# A nanobody against a peptidase inhibitor family I36 protein

The target, from Streptosporangiales, had this sequence: MSIKARTRFAIVAAAVGIAATTLAGSTAAQAKQATQATQAGGTYLGCPYGAVCIYTDTTFSHRTQTFWSYGPHNLVNQFGRRPVVNNQYGGATATLCYGYNGVNCDPGWTLPPVEGTACIACYSLPDLTPFNSIVLNRP

The starting binder was a 117-residue nanobody: QVQLVESGGGLVQAGDSLRLSCAASGRTDSIIAVGWFRQAPGKERERVASIATLVGKTDYADSVKGRFTISRDNAKRTLYLQMNTLKPEDTAVYYCAANDQWLKLYWGQGTQVTVSS

Structure prediction before any mutation:
């Protein structure tokens, strides 16, 4: 049951309460607050909430694959640098794998979801040529 | 790792112009977006301007449209913010930021801009 109600990420004033300009080394919470593109369950770059989407290029005009269910999904004709939007809910990540069916996954290519991630532009841009599957991980 | 160092801040009069620079070093070939943010005392940090580096698409906050211009020099690995027609409400610490292709976010230390009337 994935009914964990998505708590809206309340932006909490994260800086220490000192009156100076935000302290040097602004906290992770403050940085996350400033850049987060989070909406409560919204479409992002045409990728429906709950899905992981792959596009041909950074115009986001052509979505080639869309994945919804947790577990492995094989990539089809994905070559070169391709934008990947992880718009899953619940903090779910996605991991690129060199083999088919979620075999030989690369933890270094674990993609955070748009929701809850501090970013200027919330997509990843892997070279998909060596990858043959992506695993949508349960949160 | 990416390191970002801002410069060009200072004290200016309303109506003046100022150009901020952000020098990037480290693994900059993996950067997919860059931008300028600012934080005034007692306020939340806000986006000022950004570039999606591969397409070159720019985006501006409404409060700075027509006055500020973001640009970059790829050969120098430097991001700029040209700020024209400055107002007292533009007073803030300005931060340079960058996203890499894994969505890791890097920040500079900030540079103070103070606009007196």
């Amino acid at each position: 049951m994935s009914i964990k109600a998505r708590t809206r990420f309340a932006i909490v004033a994260a800086a220490v309460g000192i009156a100076a300009t935000t302290l040097a080394g602004s906290t992770a919470a403050q940085a996350k607050q400033a850049t987060q593109a989070t909406q409560a369950g919204g479409t992002y770059l045409g990728c429906p909430y709950g899905a992981v989407c792959i596009y041909t290029d950074t115009t986001f005009s052509h979505r080639t694959q869309t994945f919804w269910s947790y577990g492995p999904h094989n990539l089809v004709n994905q070559f070169g640098r391709r934008p990947v939007v992880n718009n899953q809910y619940g903090g779910a990540t996605a991991t690129l794998c060199y083999g088919y069916n979620g075999v030989n996954c690369d933890p270094g290519w674990t993609l955070p979801p748009v929701e809850g991630t501090a970013c200027i532009a919330c997509y990843s841009l892997p070279d998909l040529t060596p990858f043959n599957s992506i695993v949508l991980n349960r949160p | 790792q990416v390191q970002l160092v801002e410069s060009g801040g200072g004290l200016v009069q309303a109506g003046d112009s100022l150009r901020l620079s952000c020098a990037a070093s480290g693994r900059t070939d993996s950067i997919i977006a860059v931008g300028w943010f600012r934080q005034a005392p007692g306020k939340e940090r806000e986006r000022v301007a950004s570039i999606a580096t591969l397409v070159g698409k720019t985006d501006y906050a409404d409060s700075v449209k027509g006055r500020f211009t973001i640009s970059r020099d790829n050969a120098k690995r430097t991001l700029y913010l040209q700020m024209n027609t400055l107002k007292p409400e533009d007073t803030a610490v300005y931060y340079c930021a960058a996203n890499d292709q894994w969505l890791k976010l890097y920040w500079g230390q900030g540079t103070q801009v103070t606009v007196s009337s």

The site lay in the target's loops, around Cys119 to Leu125, with Trp109 and Pro112 nearby. The nanobody approached it with all three complementarity-determining regions (CDRs) and part of its framework. Residues are numbered sequentially along each chain, not by an antibody scheme.

All structures and binding outcomes here were computed, and none was measured in an assay. Each candidate carried one replacement in the binder and was compared with the template, the best design up to that point.

## 1. Leu103→Asn

Leu103→Asn, in CDR3, decreased predicted affinity. The leucine had rested against the target's Pro112, Cys122 and Tyr123, whereas the candidate could not be placed reliably. An amide was probably a poor partner for this largely nonpolar patch.

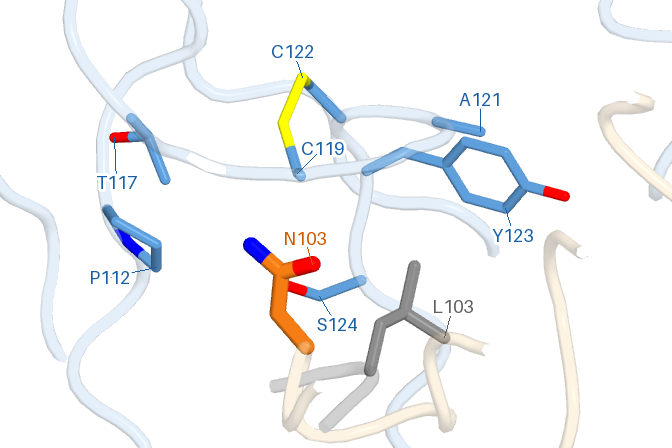
Leu103→Asn beside target Pro112, Cys122 and Tyr123, with the old side chain gray, the new one orange and target residues blue. Throughout, dashed lines are the polar contacts of just the one model drawn; the text goes by what most predictions agree on, which may be fewer bonds.

## 2. Leu105→Met

With Leu105→Met, also in CDR3, predicted affinity increased. Methionine kept leucine's contacts with target Ala118 and Ile120 and added Cys119, perhaps because an unbranched chain could follow the surface more closely.

The binder also shifted. Its Gln101 gained a backbone hydrogen bond to target Ser124 and its Leu103 reached target Thr117, while its Ile32 left target Leu125. This candidate became the template.

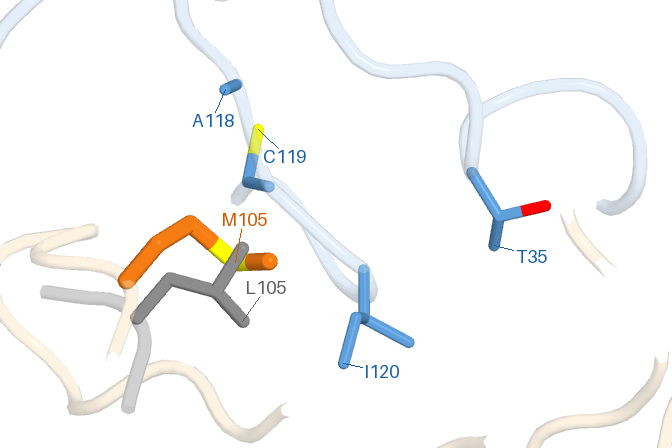
Leu105→Met with target Ala118, Cys119 and Ile120.

## 3. Asn99→Gly

The Asn99→Gly candidate was predicted to bind far worse. This CDR3 asparagine had lain against target Cys119 and Ile120 and hydrogen-bonded to the backbone of Ile120 and Ala121. Glycine has no side chain to do either job, which probably explains why no dependable complex emerged.

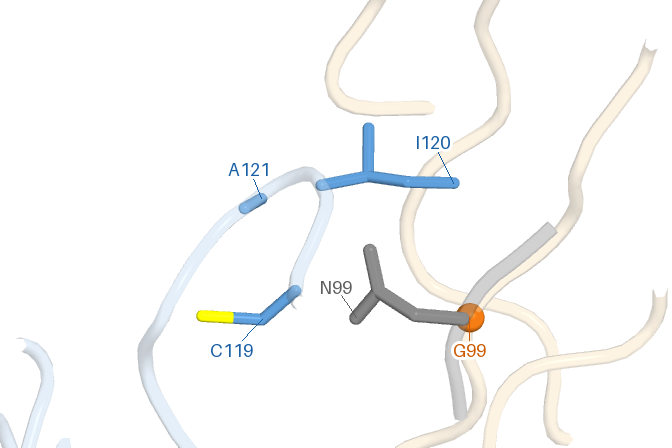
Asn99→Gly with target Cys119, Ile120 and Ala121.

## 4. Met105→Asp

Met105→Asp sharply lowered predicted affinity. Methionine had covered target Ala118, Cys119 and Ile120, but the candidate's position was uncertain. A short carboxylate would be costly to strip of water here, with no positive charge among those residues to compensate.

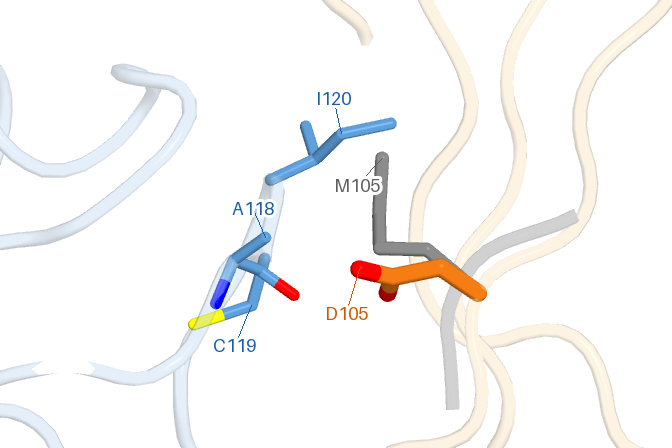
Met105→Asp, laid onto the template's pose, with target Ala118, Cys119 and Ile120.

## 5. Ala97→Trp

Ala97→Trp, at the start of CDR3, gave what was expected to be a much weaker binder. Alanine had only grazed target Ile120, and the candidate found no convincing orientation. That light contact may have concealed a tight space, too small for an indole ring.

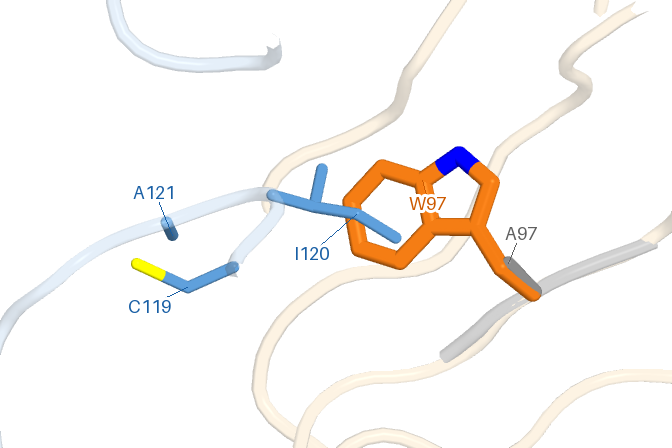
Ala97→Trp, superimposed on the template's pose, near target Cys119, Ile120 and Ala121.

## 6. Ile32→Leu

Predicted affinity was essentially unchanged by Ile32→Leu in CDR1. Both isomers leaned on target Tyr123, suggesting that the position of the branch mattered little. In CDR2, binder Leu54 lost contact with target Leu125 and binder Val55 with target Thr58, at no evident net cost. The template kept isoleucine.

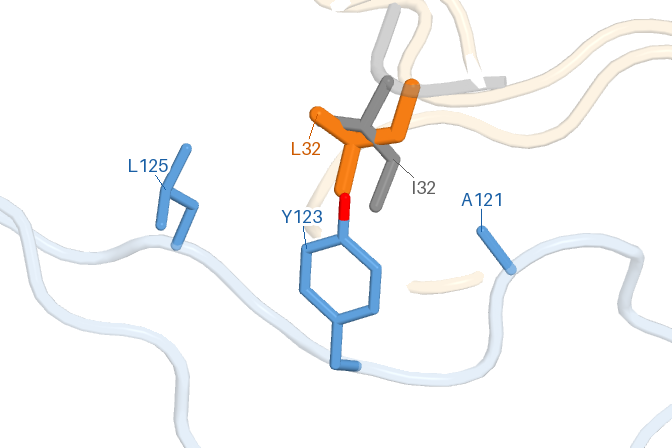
Ile32→Leu with target Ala121, Tyr123 and Leu125.

## 7. Asn99→Lys

Predicted affinity was far lower with Asn99→Lys. The asparagine's hydrogen bonds to target Ile120 and Ala121 gave way to an ill-defined interface. Lysine can donate hydrogen bonds, but its length and charge probably suited this close approach to the backbone poorly.

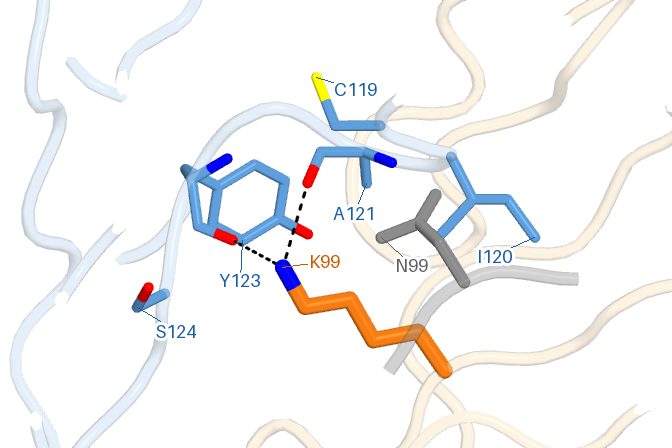
Asn99→Lys near target Cys119, Ile120, Ala121 and Tyr123.

## 8. Gly35→Asn

Gly35→Asn, in CDR1, caused a large decrease in predicted affinity. Glycine had made only glancing contact with target Ile120, and no trustworthy arrangement was found for the candidate. The added side chain may have taken up room that the isoleucine needed.

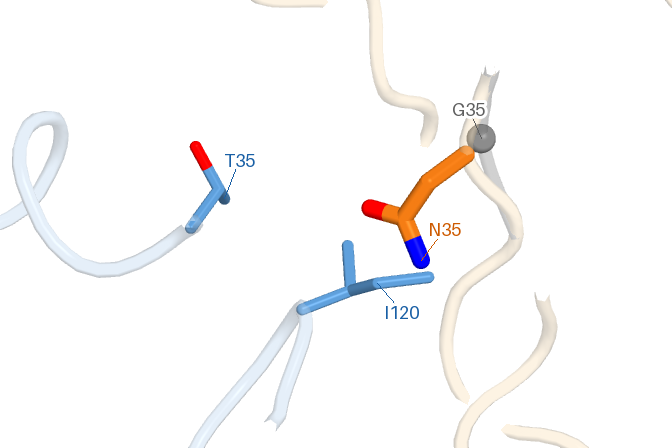
Gly35→Asn, overlaid on the template's pose, with target Thr35 and Ile120.

## 9. Met105→Trp

The candidate carrying Met105→Trp was predicted to bind much worse. Methionine's fit along target Ala118, Cys119 and Ile120 had no reliable counterpart in the new model. Since leucine and methionine had both been accommodated, the likely obstacle was the rigid bulk of the ring.

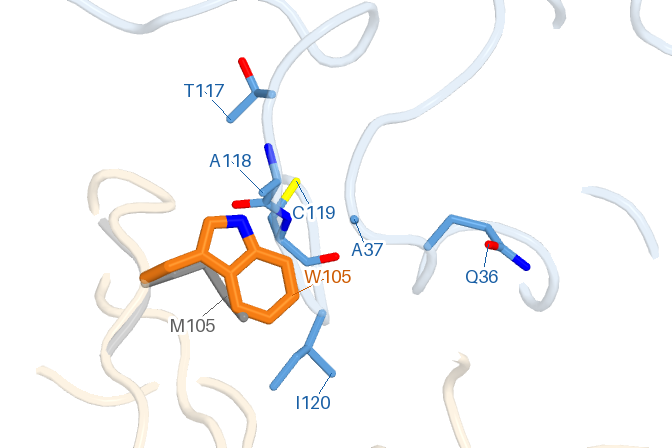
Met105→Trp, laid onto the template's pose, beside target Thr117 through Ile120.

## 10. Gln101→Glu

Gln101→Glu, in CDR3, lowered predicted affinity. Glutamine had hydrogen-bonded to target Arg81 while lying against Trp109 and Leu125. Glutamate formed a salt bridge with Arg81 and kept the backbone hydrogen bond to Ser124, but lost the contacts with Trp109 and Leu125. The ion pair apparently did not repay the lost packing and the cost of desolvating a charge.

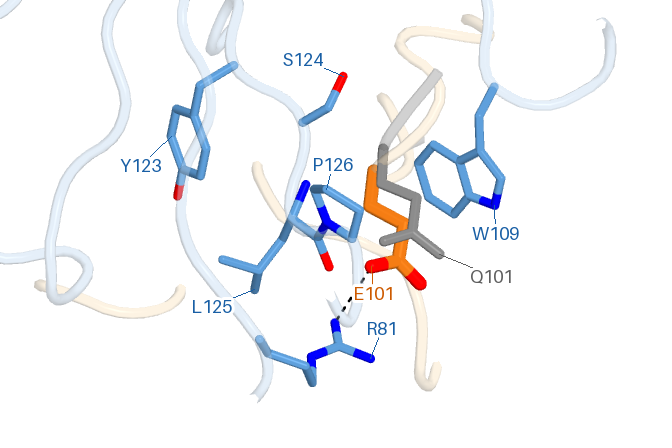
Gln101→Glu among target Arg81, Trp109, Ser124 and Leu125.

## 11. Asn99→Ser

With Asn99→Ser, the nanobody was expected to be a far weaker binder, and its placement became uncertain. Serine is small and polar, but its shorter reach and lone hydroxyl probably could not reproduce the amide's bonds to the backbone of target Ile120 and Ala121.

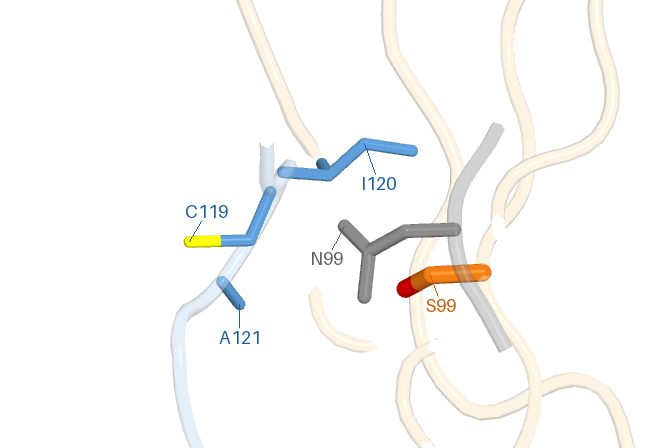
Asn99→Ser with target Cys119, Ile120 and Ala121.

## 12. Asn99→Trp

Predicted affinity fell steeply with Asn99→Trp. No well-defined interface replaced the asparagine's contacts with target Cys119, Ile120 and Ala121. Smaller, longer and now aromatic side chains had all fared badly, suggesting a need for both the size and the hydrogen-bonding geometry of asparagine.

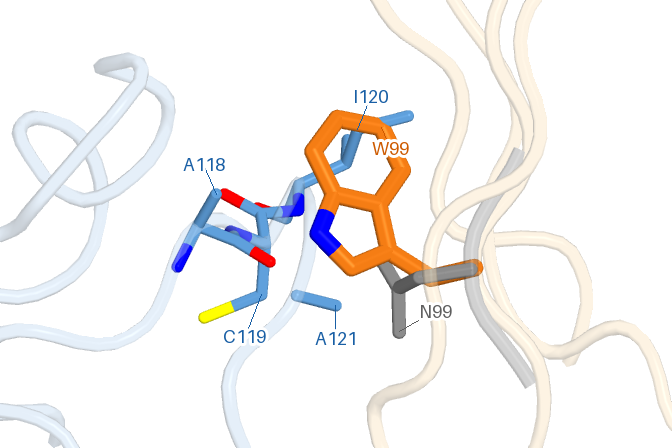
Asn99→Trp, superimposed on the template's pose, near target Ala118 through Ala121.

## 13. Asp59→Leu

Asp59→Leu, in CDR2, made predicted affinity much lower. Aspartate had no consistent partner on the target, whereas leucine met target Tyr44 in a shifted complex. In the binder's framework, Phe37 reached target Thr117, and Arg47 hydrogen-bonded to the backbone of target Val114 and Gly116.

Meanwhile, binder Leu54 left target Leu125, and binder Gln101 lost both its contact with target Trp109 and its backbone bond to Ser124. The new contacts seemingly came at the expense of a better overall fit.

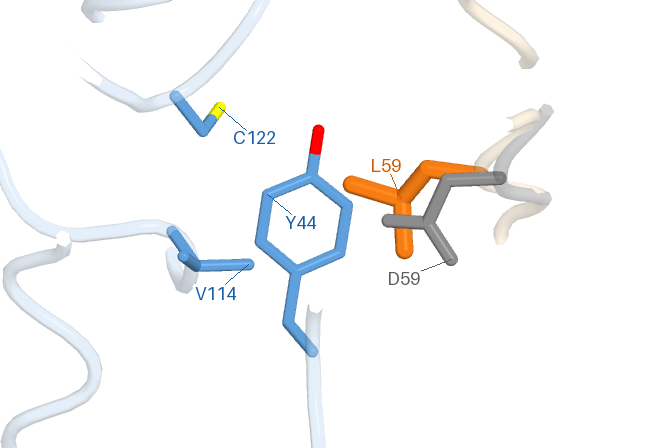
Asp59→Leu, with the old binder laid onto the new pose, near target Tyr44, Val114 and Cys122.

## 14. Ala97→Met

After Ala97→Met, the nanobody was predicted to bind far worse. Alanine's marginal contact with target Ile120 was exchanged for an unresolved binding mode. Even a flexible chain fared badly where tryptophan had, which pointed to a lack of space.

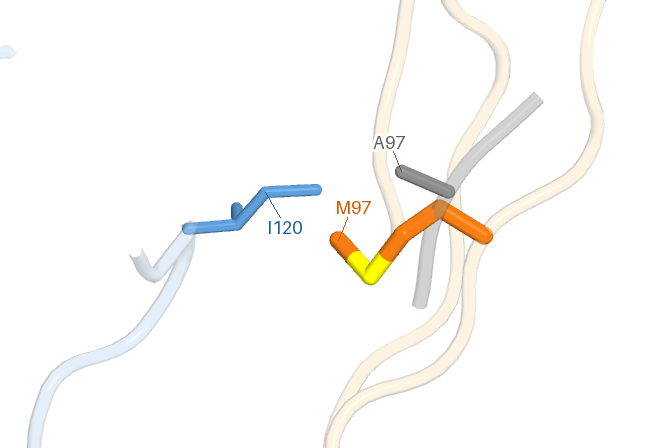
Ala97→Met beside target Ile120.

## 15. Ala33→Phe

Ala33→Phe, in CDR1, greatly decreased predicted affinity. The alanine methyl had sat against target Ile120 and Ala121, and the candidate could not be positioned with any certainty. A phenyl ring probably held the two surfaces apart.

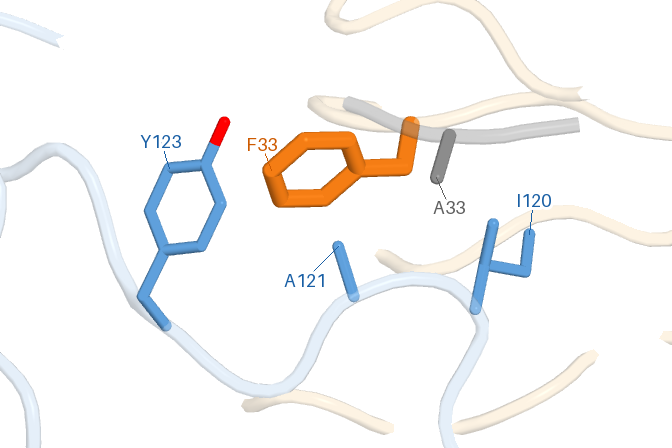
Ala33→Phe with target Ile120, Ala121 and Tyr123.

## 16. Gly35→Glu

A much weaker binder was expected from Gly35→Glu. Where glycine had just brushed target Ile120, glutamate yielded no credible complex. As with asparagine, crowding was a plausible cause, although both replacements also brought polar groups toward a hydrophobic residue.

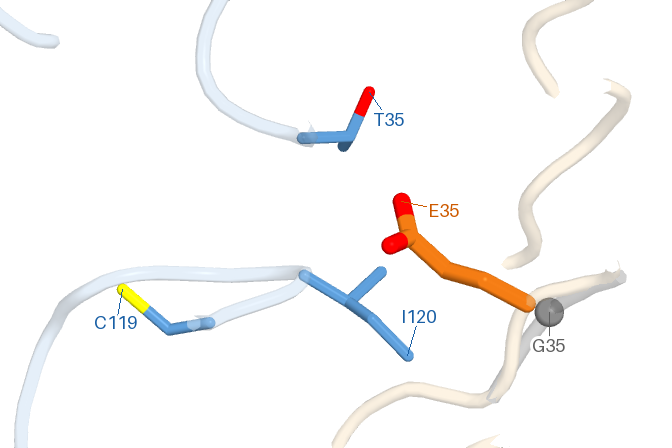
Gly35→Glu, overlaid on the template's pose, with target Thr35, Cys119 and Ile120.

## 17. Leu103→Met

Leu103→Met greatly increased predicted affinity. Methionine touched the same target residues as leucine had: Pro112, Thr117, Cys119, Cys122 and Tyr123. The binder shifted, its Gln101 trading the bond to target Ser124 for a backbone-to-backbone hydrogen bond with Leu125, and its Leu54 losing contact with that same leucine.

These contacts alone did not explain so large a gain, though a flexible, nonpolar thioether may have fitted the patch with less strain. The replacement was kept.

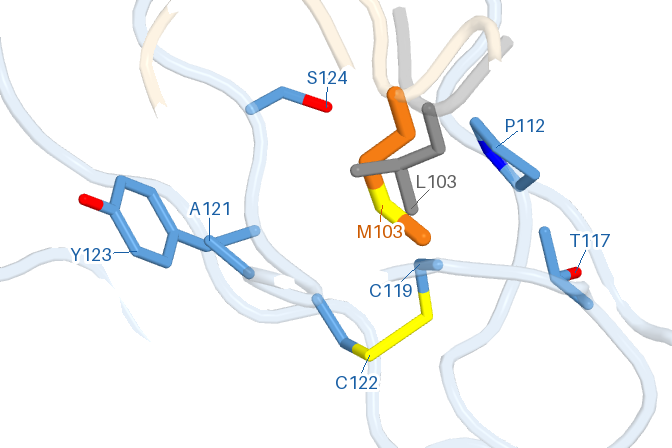
Leu103→Met among target Pro112, Thr117, Cys119, Cys122 and Tyr123.

## The resulting design

The best design carried Leu103→Met + Leu105→Met. It had a confidently modelled interface and was predicted to bind far better than the starting nanobody.

Its sequence was: QVQLVESGGGLVQAGDSLRLSCAASGRTDSIIAVGWFRQAPGKERERVASIATLVGKTDYADSVKGRFTISRDNAKRTLYLQMNTLKPEDTAVYYCAANDQWMKMYWGQGTQVTVSS

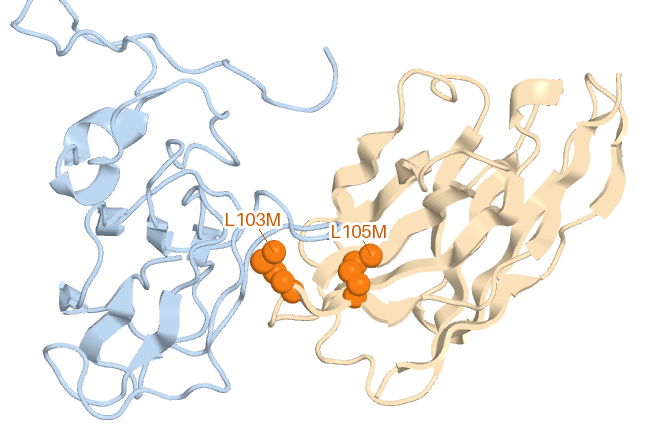
The final complex, with the target pale blue, the binder pale orange and the replaced side chains, Met103 and Met105, as orange spheres.

## What the predictions favored

The predictions favored a close fit around the target's Ile120. Binder Asn99 hydrogen-bonded to the backbone there, and none of its tested replacements was tolerated. Nearby, binder Ala33, Gly35 and Ala97 were best left small, even where their contacts looked negligible.

Flexible hydrophobic side chains were preferred at binder positions 103 and 105, with methionine ahead of leucine at both. Neutral Gln101 linked the target's Arg81, Trp109 and Leu125, and binder position 32 accepted either isoleucine or leucine against target Tyr123. Binder Phe37 and Trp102 supplied aromatic contacts to target Ile120 and Trp109 respectively, though neither was varied.

The changes to avoid were added bulk around target Ile120, short polar or acidic groups in place of the methionines, and new contacts that disturbed existing ones, as with glutamate at binder position 101 or leucine at 59.